Minibinder edits against a poplar TF-B3 domain-containing protein

Target, the TF-B3 domain-containing protein of Populus tomentosa: MMGEKKSRRKKRRSTRLPSHQSLASPEQPERAARLRLQLPAMEIFTKQLNSIDIERGLVLPPDSKLESLPPFHGARTIVLSTMVDVQSAAGITTLPGVEPVPIHCSTRSGNLAFTRGWLGIARYAGLGSGDIVTFYQEVNGGAQYKMIVRSVG

Starting binder: LFVSERAERYWRELSPEDRARAEREARELAIKDGEDLEEAYREYLDLWTLMIWDRRRRAAAAQ

All structures and binding outcomes here come from computation, and none has been measured.

Mutant 1. D33W replaces an aspartate in the binder's second helix that lies against target R116 and forms a salt bridge with it. The mutant is predicted to bind more weakly than the starting design, which remains the incumbent. The tryptophan reaches target E55, R56 and L119, but these contacts apparently cannot repay the lost charge pair.

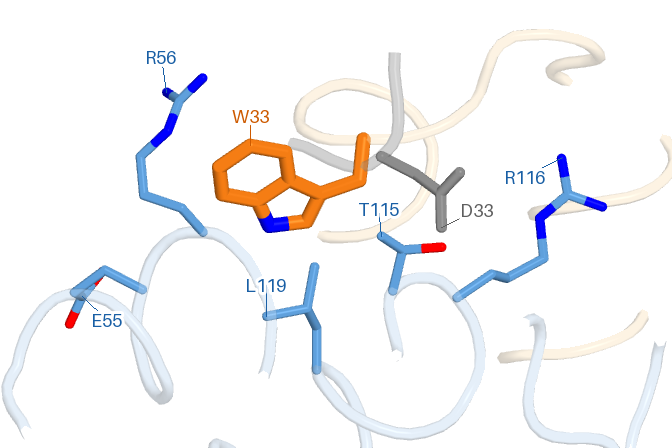
D33W near target E55, R56, R116 and L119, with the old side chain gray, the new one orange and target residues blue. In every panel, a dashed line is a polar contact in that particular model; the text counts only contacts that most of the models share.

Mutant 2. E25V, also in helix 2, removes a glutamate that pairs with target R123. It comes out ahead in the prediction and becomes the incumbent. The valine rests against R123, while binder E28 keeps its own salt bridge there. An arginine has a nonpolar stem as well as a charged tip, and covering the stem may be worth more than offering another acid.

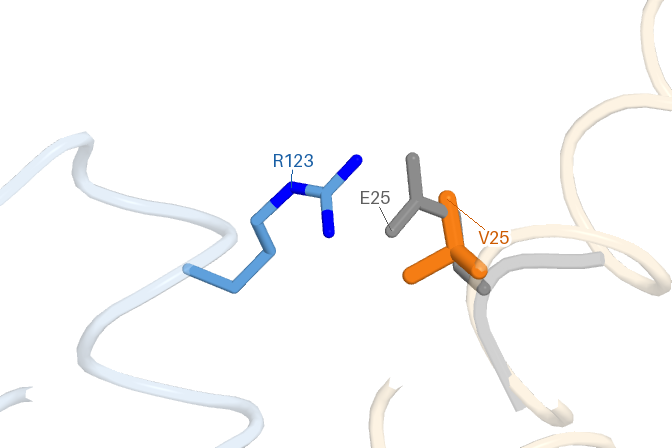
E25V beside target R123.

Mutant 3. K32L takes out a helix 2 lysine that touches target E55 and balances its charge. The modelled interaction gets weaker, and the edit is dropped. The leucine finds no lasting partner on the target, so the missing salt bridge is the likely cost.

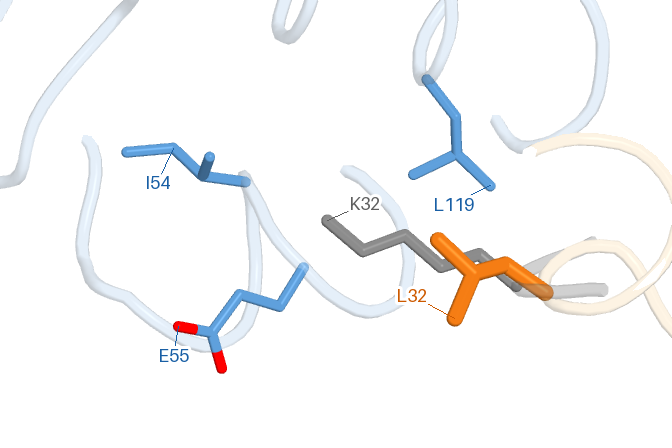
K32L with target I54, E55 and L119.

Mutant 4. K32H substitutes histidine for the same lysine, the partner of target E55. By the model, this mutant is much less likely to bind than the incumbent. Histidine hydrogen-bonds to the E55 backbone but, being shorter and mostly neutral, does not replace the salt bridge. Why it fares worse than leucine is unclear from the contacts.

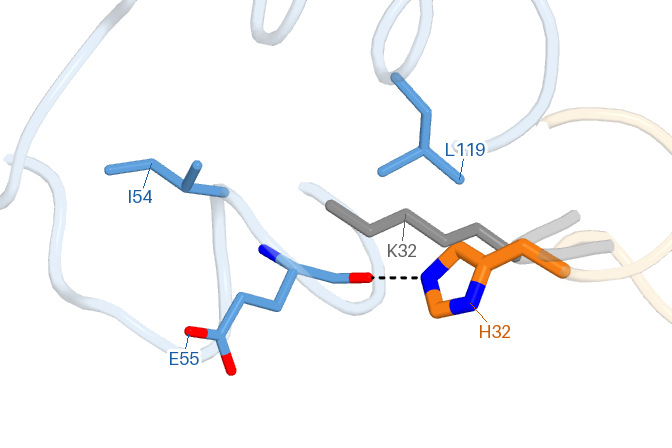
K32H with target I54, E55 and L119.

Mutant 5. D54R changes a helix 3 aspartate that hydrogen-bonds to the backbone of target G97. Predicted binding is far weaker, so the incumbent stays. The arginine touches target L95, G97 and V98 and bonds to the P96 backbone, yet binder Y44 loses its hydrogen bond to target G117, and binder L29 and L50 lose packing. Fitting the long side chain may shift the rest of the interface.

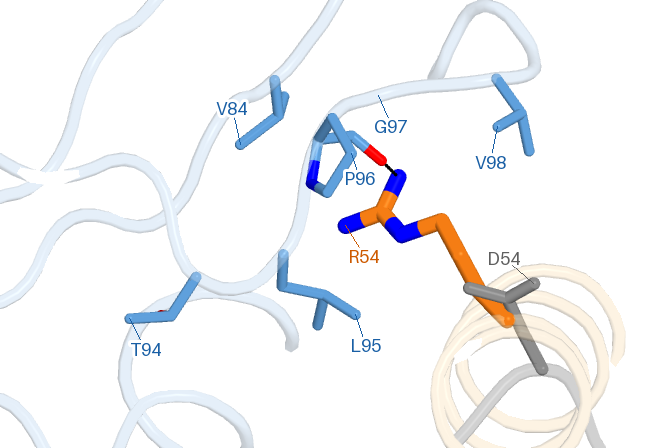
D54R by the target stretch from T94 to V98.

Mutant 6. D33S puts a small polar residue in place of the aspartate paired with target R116. The edit is predicted to be very harmful. The model cannot place the binder with confidence, which suggests that a hydroxyl is a poor stand-in for the negative charge.

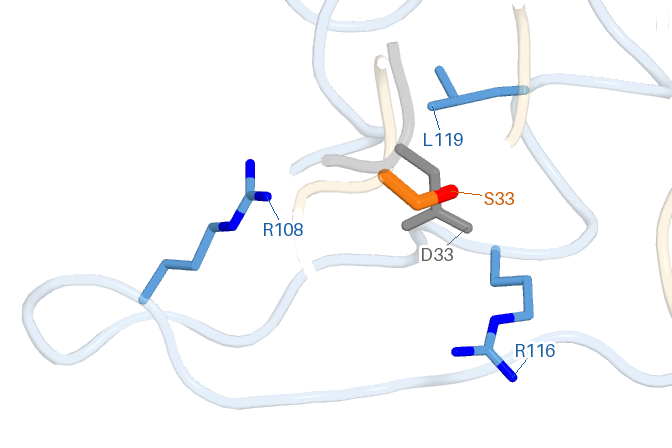
D33S with target R108, R116 and L119.

Mutant 7. D33I exchanges that same partner of target R116 for a branched hydrophobic residue. It comes out far behind the incumbent in the prediction. Again the binding arrangement is uncertain, and again the lost charge is the simplest explanation.

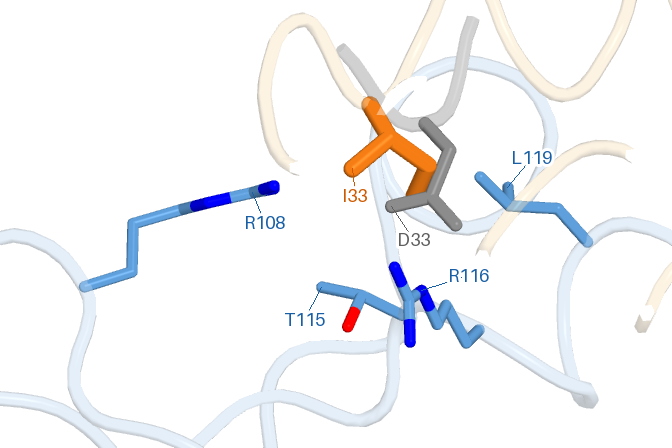
D33I with target R108, T115, R116 and L119.

Mutant 8. Y44R alters a helix 3 tyrosine that lies over target R116, G117 and G120 and hydrogen-bonds to the G117 backbone. The mutant is predicted to bind much more weakly and is set aside. No reliable complex emerges. A positive charge beside R116 would plausibly repel it and compete for the binder's acids.

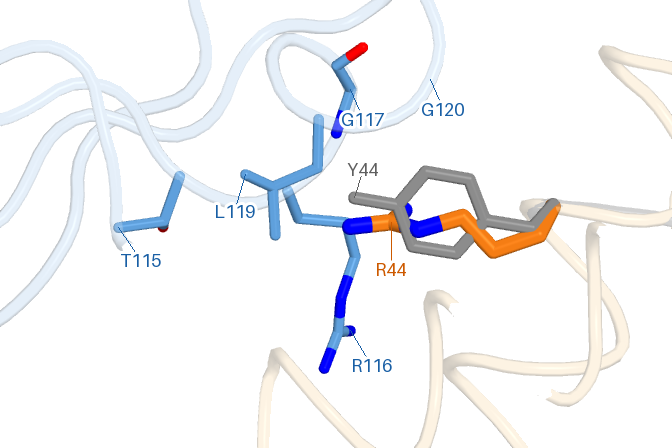
Y44R laid onto the earlier design's pose, near target R116, G117 and G120.

Mutant 9. D46T edits a helix 3 aspartate with no persistent contact to the target. The change is predicted to be helpful, and E25V/D46T is now the incumbent. The threonine also stays clear of the target, but binder E35 gains a salt bridge to target R76, and binder L47 and M51 gain contacts with target G120 and P96, respectively. The effect looks indirect, perhaps a change in how the helix sits.

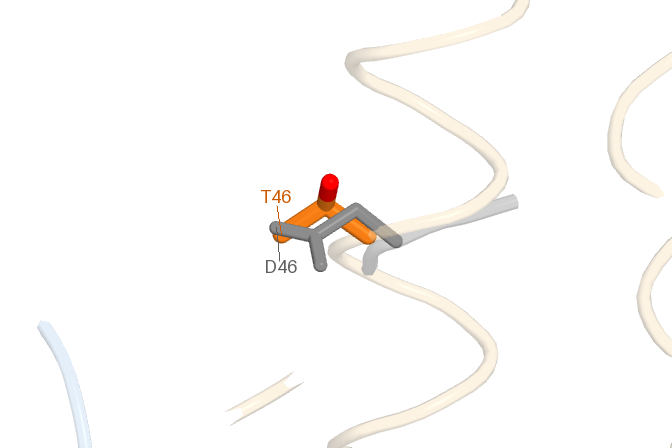
D46T, with no target residue close enough to draw.

Mutant 10. K32L is tried on the new incumbent, where the lysine touches target L119 as well as pairing with target E55. As before, the mutant is predicted to bind more weakly and is not kept. Leucine holds on to L119 but loses E55, so nonpolar contact alone seems insufficient here.

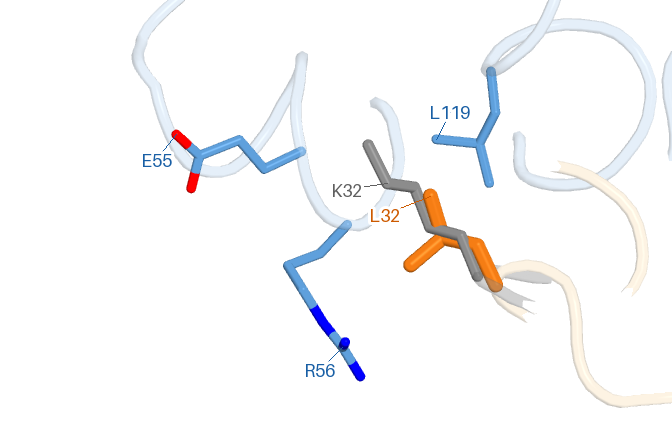
K32L with target E55, R56 and L119.

Mutant 11. E35L falls in the loop between binder helices 2 and 3, where the glutamate forms a salt bridge with target R76 and its backbone hydrogen-bonds to target R116. The modelled interaction gets much weaker, leaving the incumbent in place. The predicted complex is too uncertain to read. Leucine cannot pair with R76 and may also unsettle the loop.

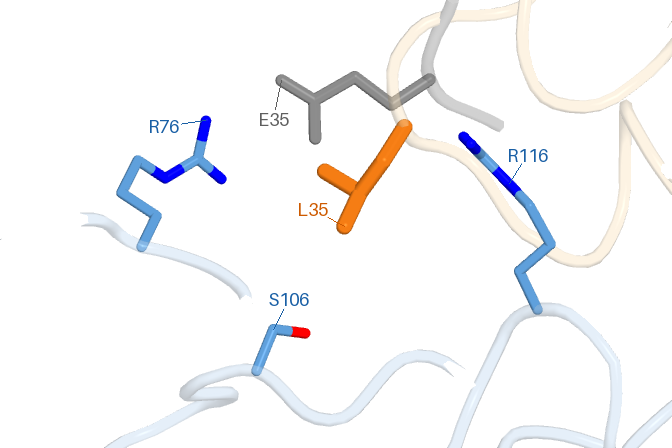
E35L with target R76, S106 and R116.

Mutant 12. K32R keeps the positive charge of the lysine that contacts target E55 and L119. In the prediction it falls far behind the incumbent. The arginine still touches L119, but it makes no bridge to E55 and brings its charge close to target R123. Where the charge lands seems to matter as much as its sign.

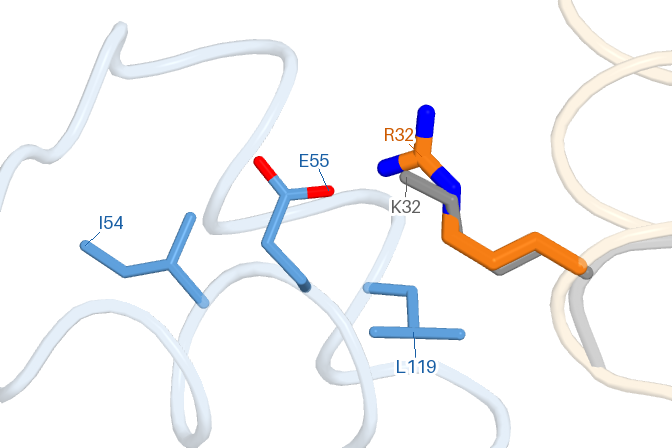
K32R with target I54, E55 and L119.

Mutant 13. D33M swaps the aspartate facing target R116 for a flexible nonpolar chain. The model finds this mutant far less likely to bind, and it is discarded. It yields no trustworthy placement. Small, branched, flexible and aromatic neutral residues have all fallen short here, which points to the charge as the feature that counts.

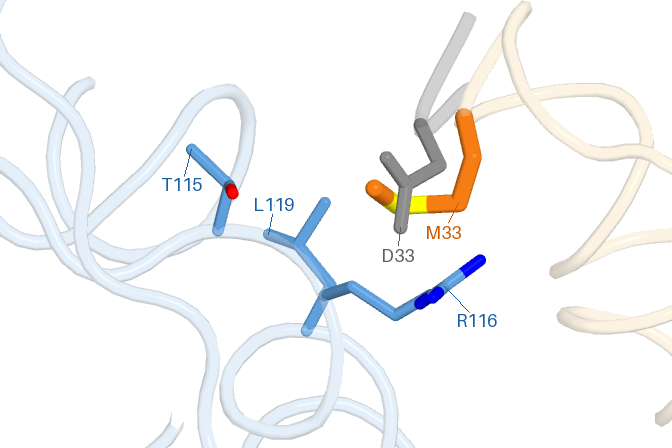
D33M with target T115, R116 and L119.

Mutant 14. E43K reverses the charge of a helix 3 glutamate that hydrogen-bonds to target H104 and forms a close salt bridge with target R116. The edit is predicted to be severely harmful and is not adopted. The model settles on no dependable arrangement, probably because attraction to R116 has turned into repulsion.

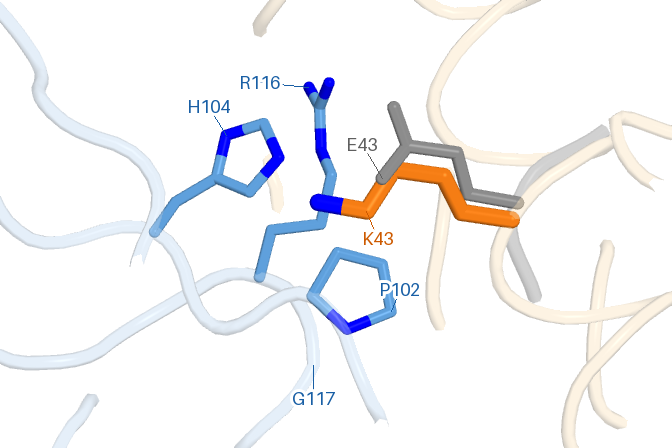
E43K laid onto the earlier design's pose, near target H104 and R116.

Mutant 15. Y44F removes only the hydroxyl from the tyrosine that covers target R116, G117 and G120 and bonds to the G117 backbone. It comes out behind the incumbent in the prediction. The ring touches target R116, L119 and G120, but the hydrogen bond is gone, and binder L29 and W48 both lose G120. A ring without its polar anchor may sit differently and disturb its neighbours.

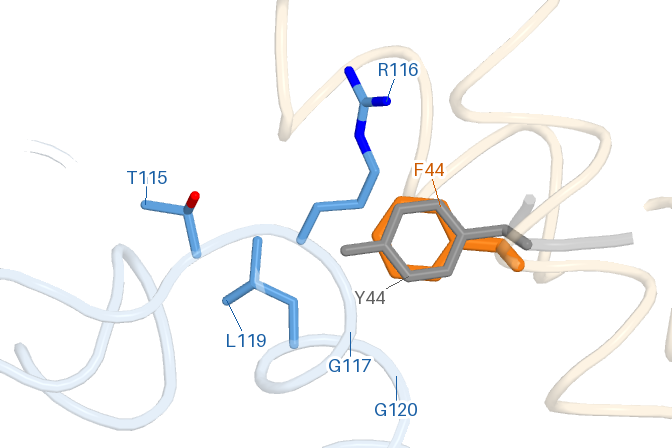
Y44F with target R116, G117, L119 and G120.

Mutant 16. R21E reverses the charge of a helix 2 arginine that has no regular contact with the target. The mutant is predicted to bind more tightly, making R21E/E25V/D46T the incumbent. The glutamate makes no direct contact either, and the other contacts do not explain the gain. A more negative binder may suit this arginine-rich site at long range.

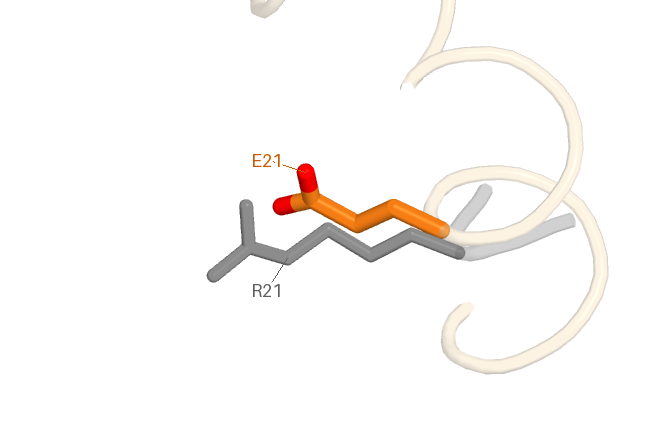
R21E, with no target residue near enough to show.

Mutant 17. E28K turns the helix 2 glutamate paired with target R123 into a lysine. The modelled interaction weakens, and the incumbent stands. The salt bridge gives way to like charges in close proximity, which probably accounts for the loss.

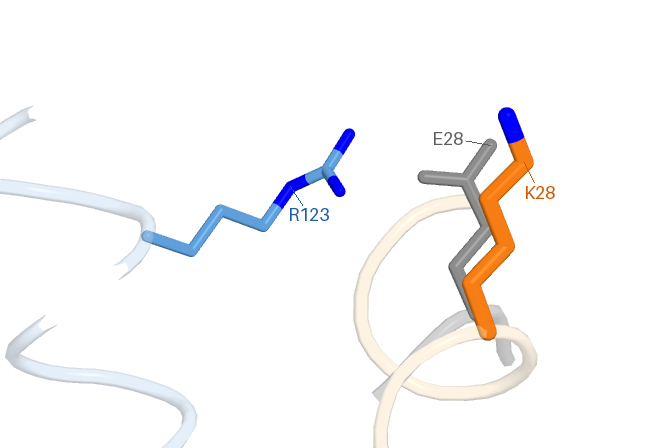
E28K beside target R123.

Mutant 18. Y44L puts a smaller aliphatic residue in place of the tyrosine spanning target R116, G117 and G120. The edit is predicted to be harmless, with no clear gain, so it is not carried forward. Leucine keeps only R116, while binder K32 and M51 gain hydrogen bonds involving the backbone, to target E55 and Y124 respectively. These may compensate. The bond to G117 thus appears dispensable, and its loss alone cannot explain Y44F.

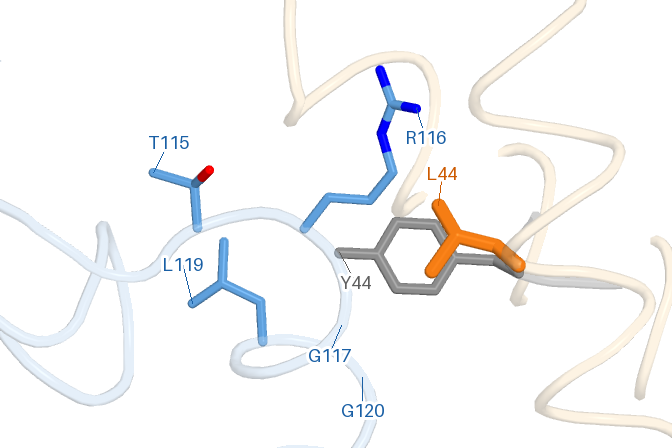
Y44L with target R116, G117, L119 and G120.

Mutant 19. M51Y replaces a helix 3 methionine nestled against target L95, P96 and Y124. By the model, the mutant is less likely to bind, and the incumbent is retained. Tyrosine touches the same residues, but binder S4, R6 and L47 lose contacts with target E99, V98 and V101, respectively. The rigid ring may push nearby parts of the binder away.

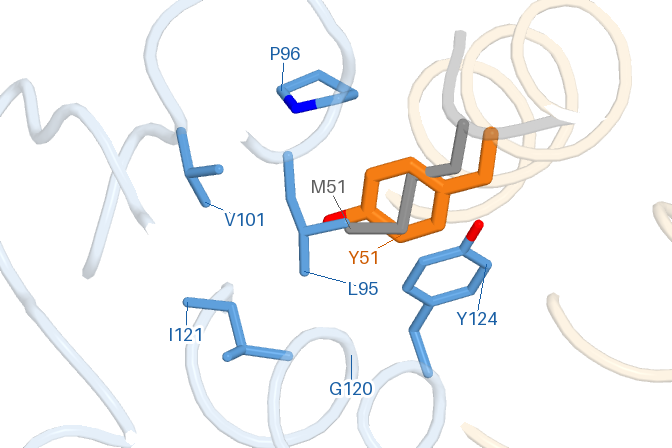
M51Y with target L95, P96, V101 and Y124.

The best design is R21E/E25V/D46T, predicted to bind far more tightly than the start, with a confidently modelled interface.

Final sequence: LFVSERAERYWRELSPEDRAEAERVARELAIKDGEDLEEAYREYLTLWTLMIWDRRRRAAAAQ

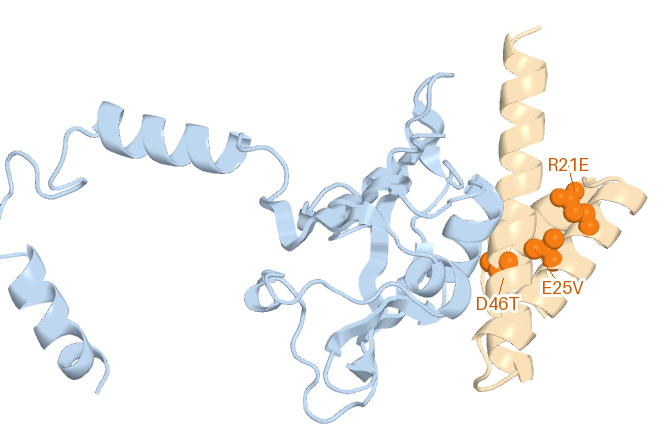
The whole final complex, with the target pale blue, the binder pale orange and the side chains that differ from the start as orange spheres.

The predictions favor a binder that meets this target's arginines with acids. Binder D33 and E43 pair with target R116, E35 with target R76, and E28 with target R123, and every replacement tried at these positions is predicted to weaken binding. Target E55 is best served by lysine at binder position 32, where even arginine falls short.

Alongside these charges, the predictions favor nonpolar contact of modest bulk: valine at binder position 25 against target R123, methionine over tyrosine at 51 against target L95, P96 and Y124, and tyrosine or leucine at 44 beside target R116. Binder L29, L47, W48 and L50 also line the interface, though they are untested. Away from direct contact, the model prefers glutamate at 21 and threonine at 46. The changes to avoid are new positive charges near target R116 or R123, neutral replacements for binder K32, D33 or E35, and arginine at binder position 54, even though it touches more of the target.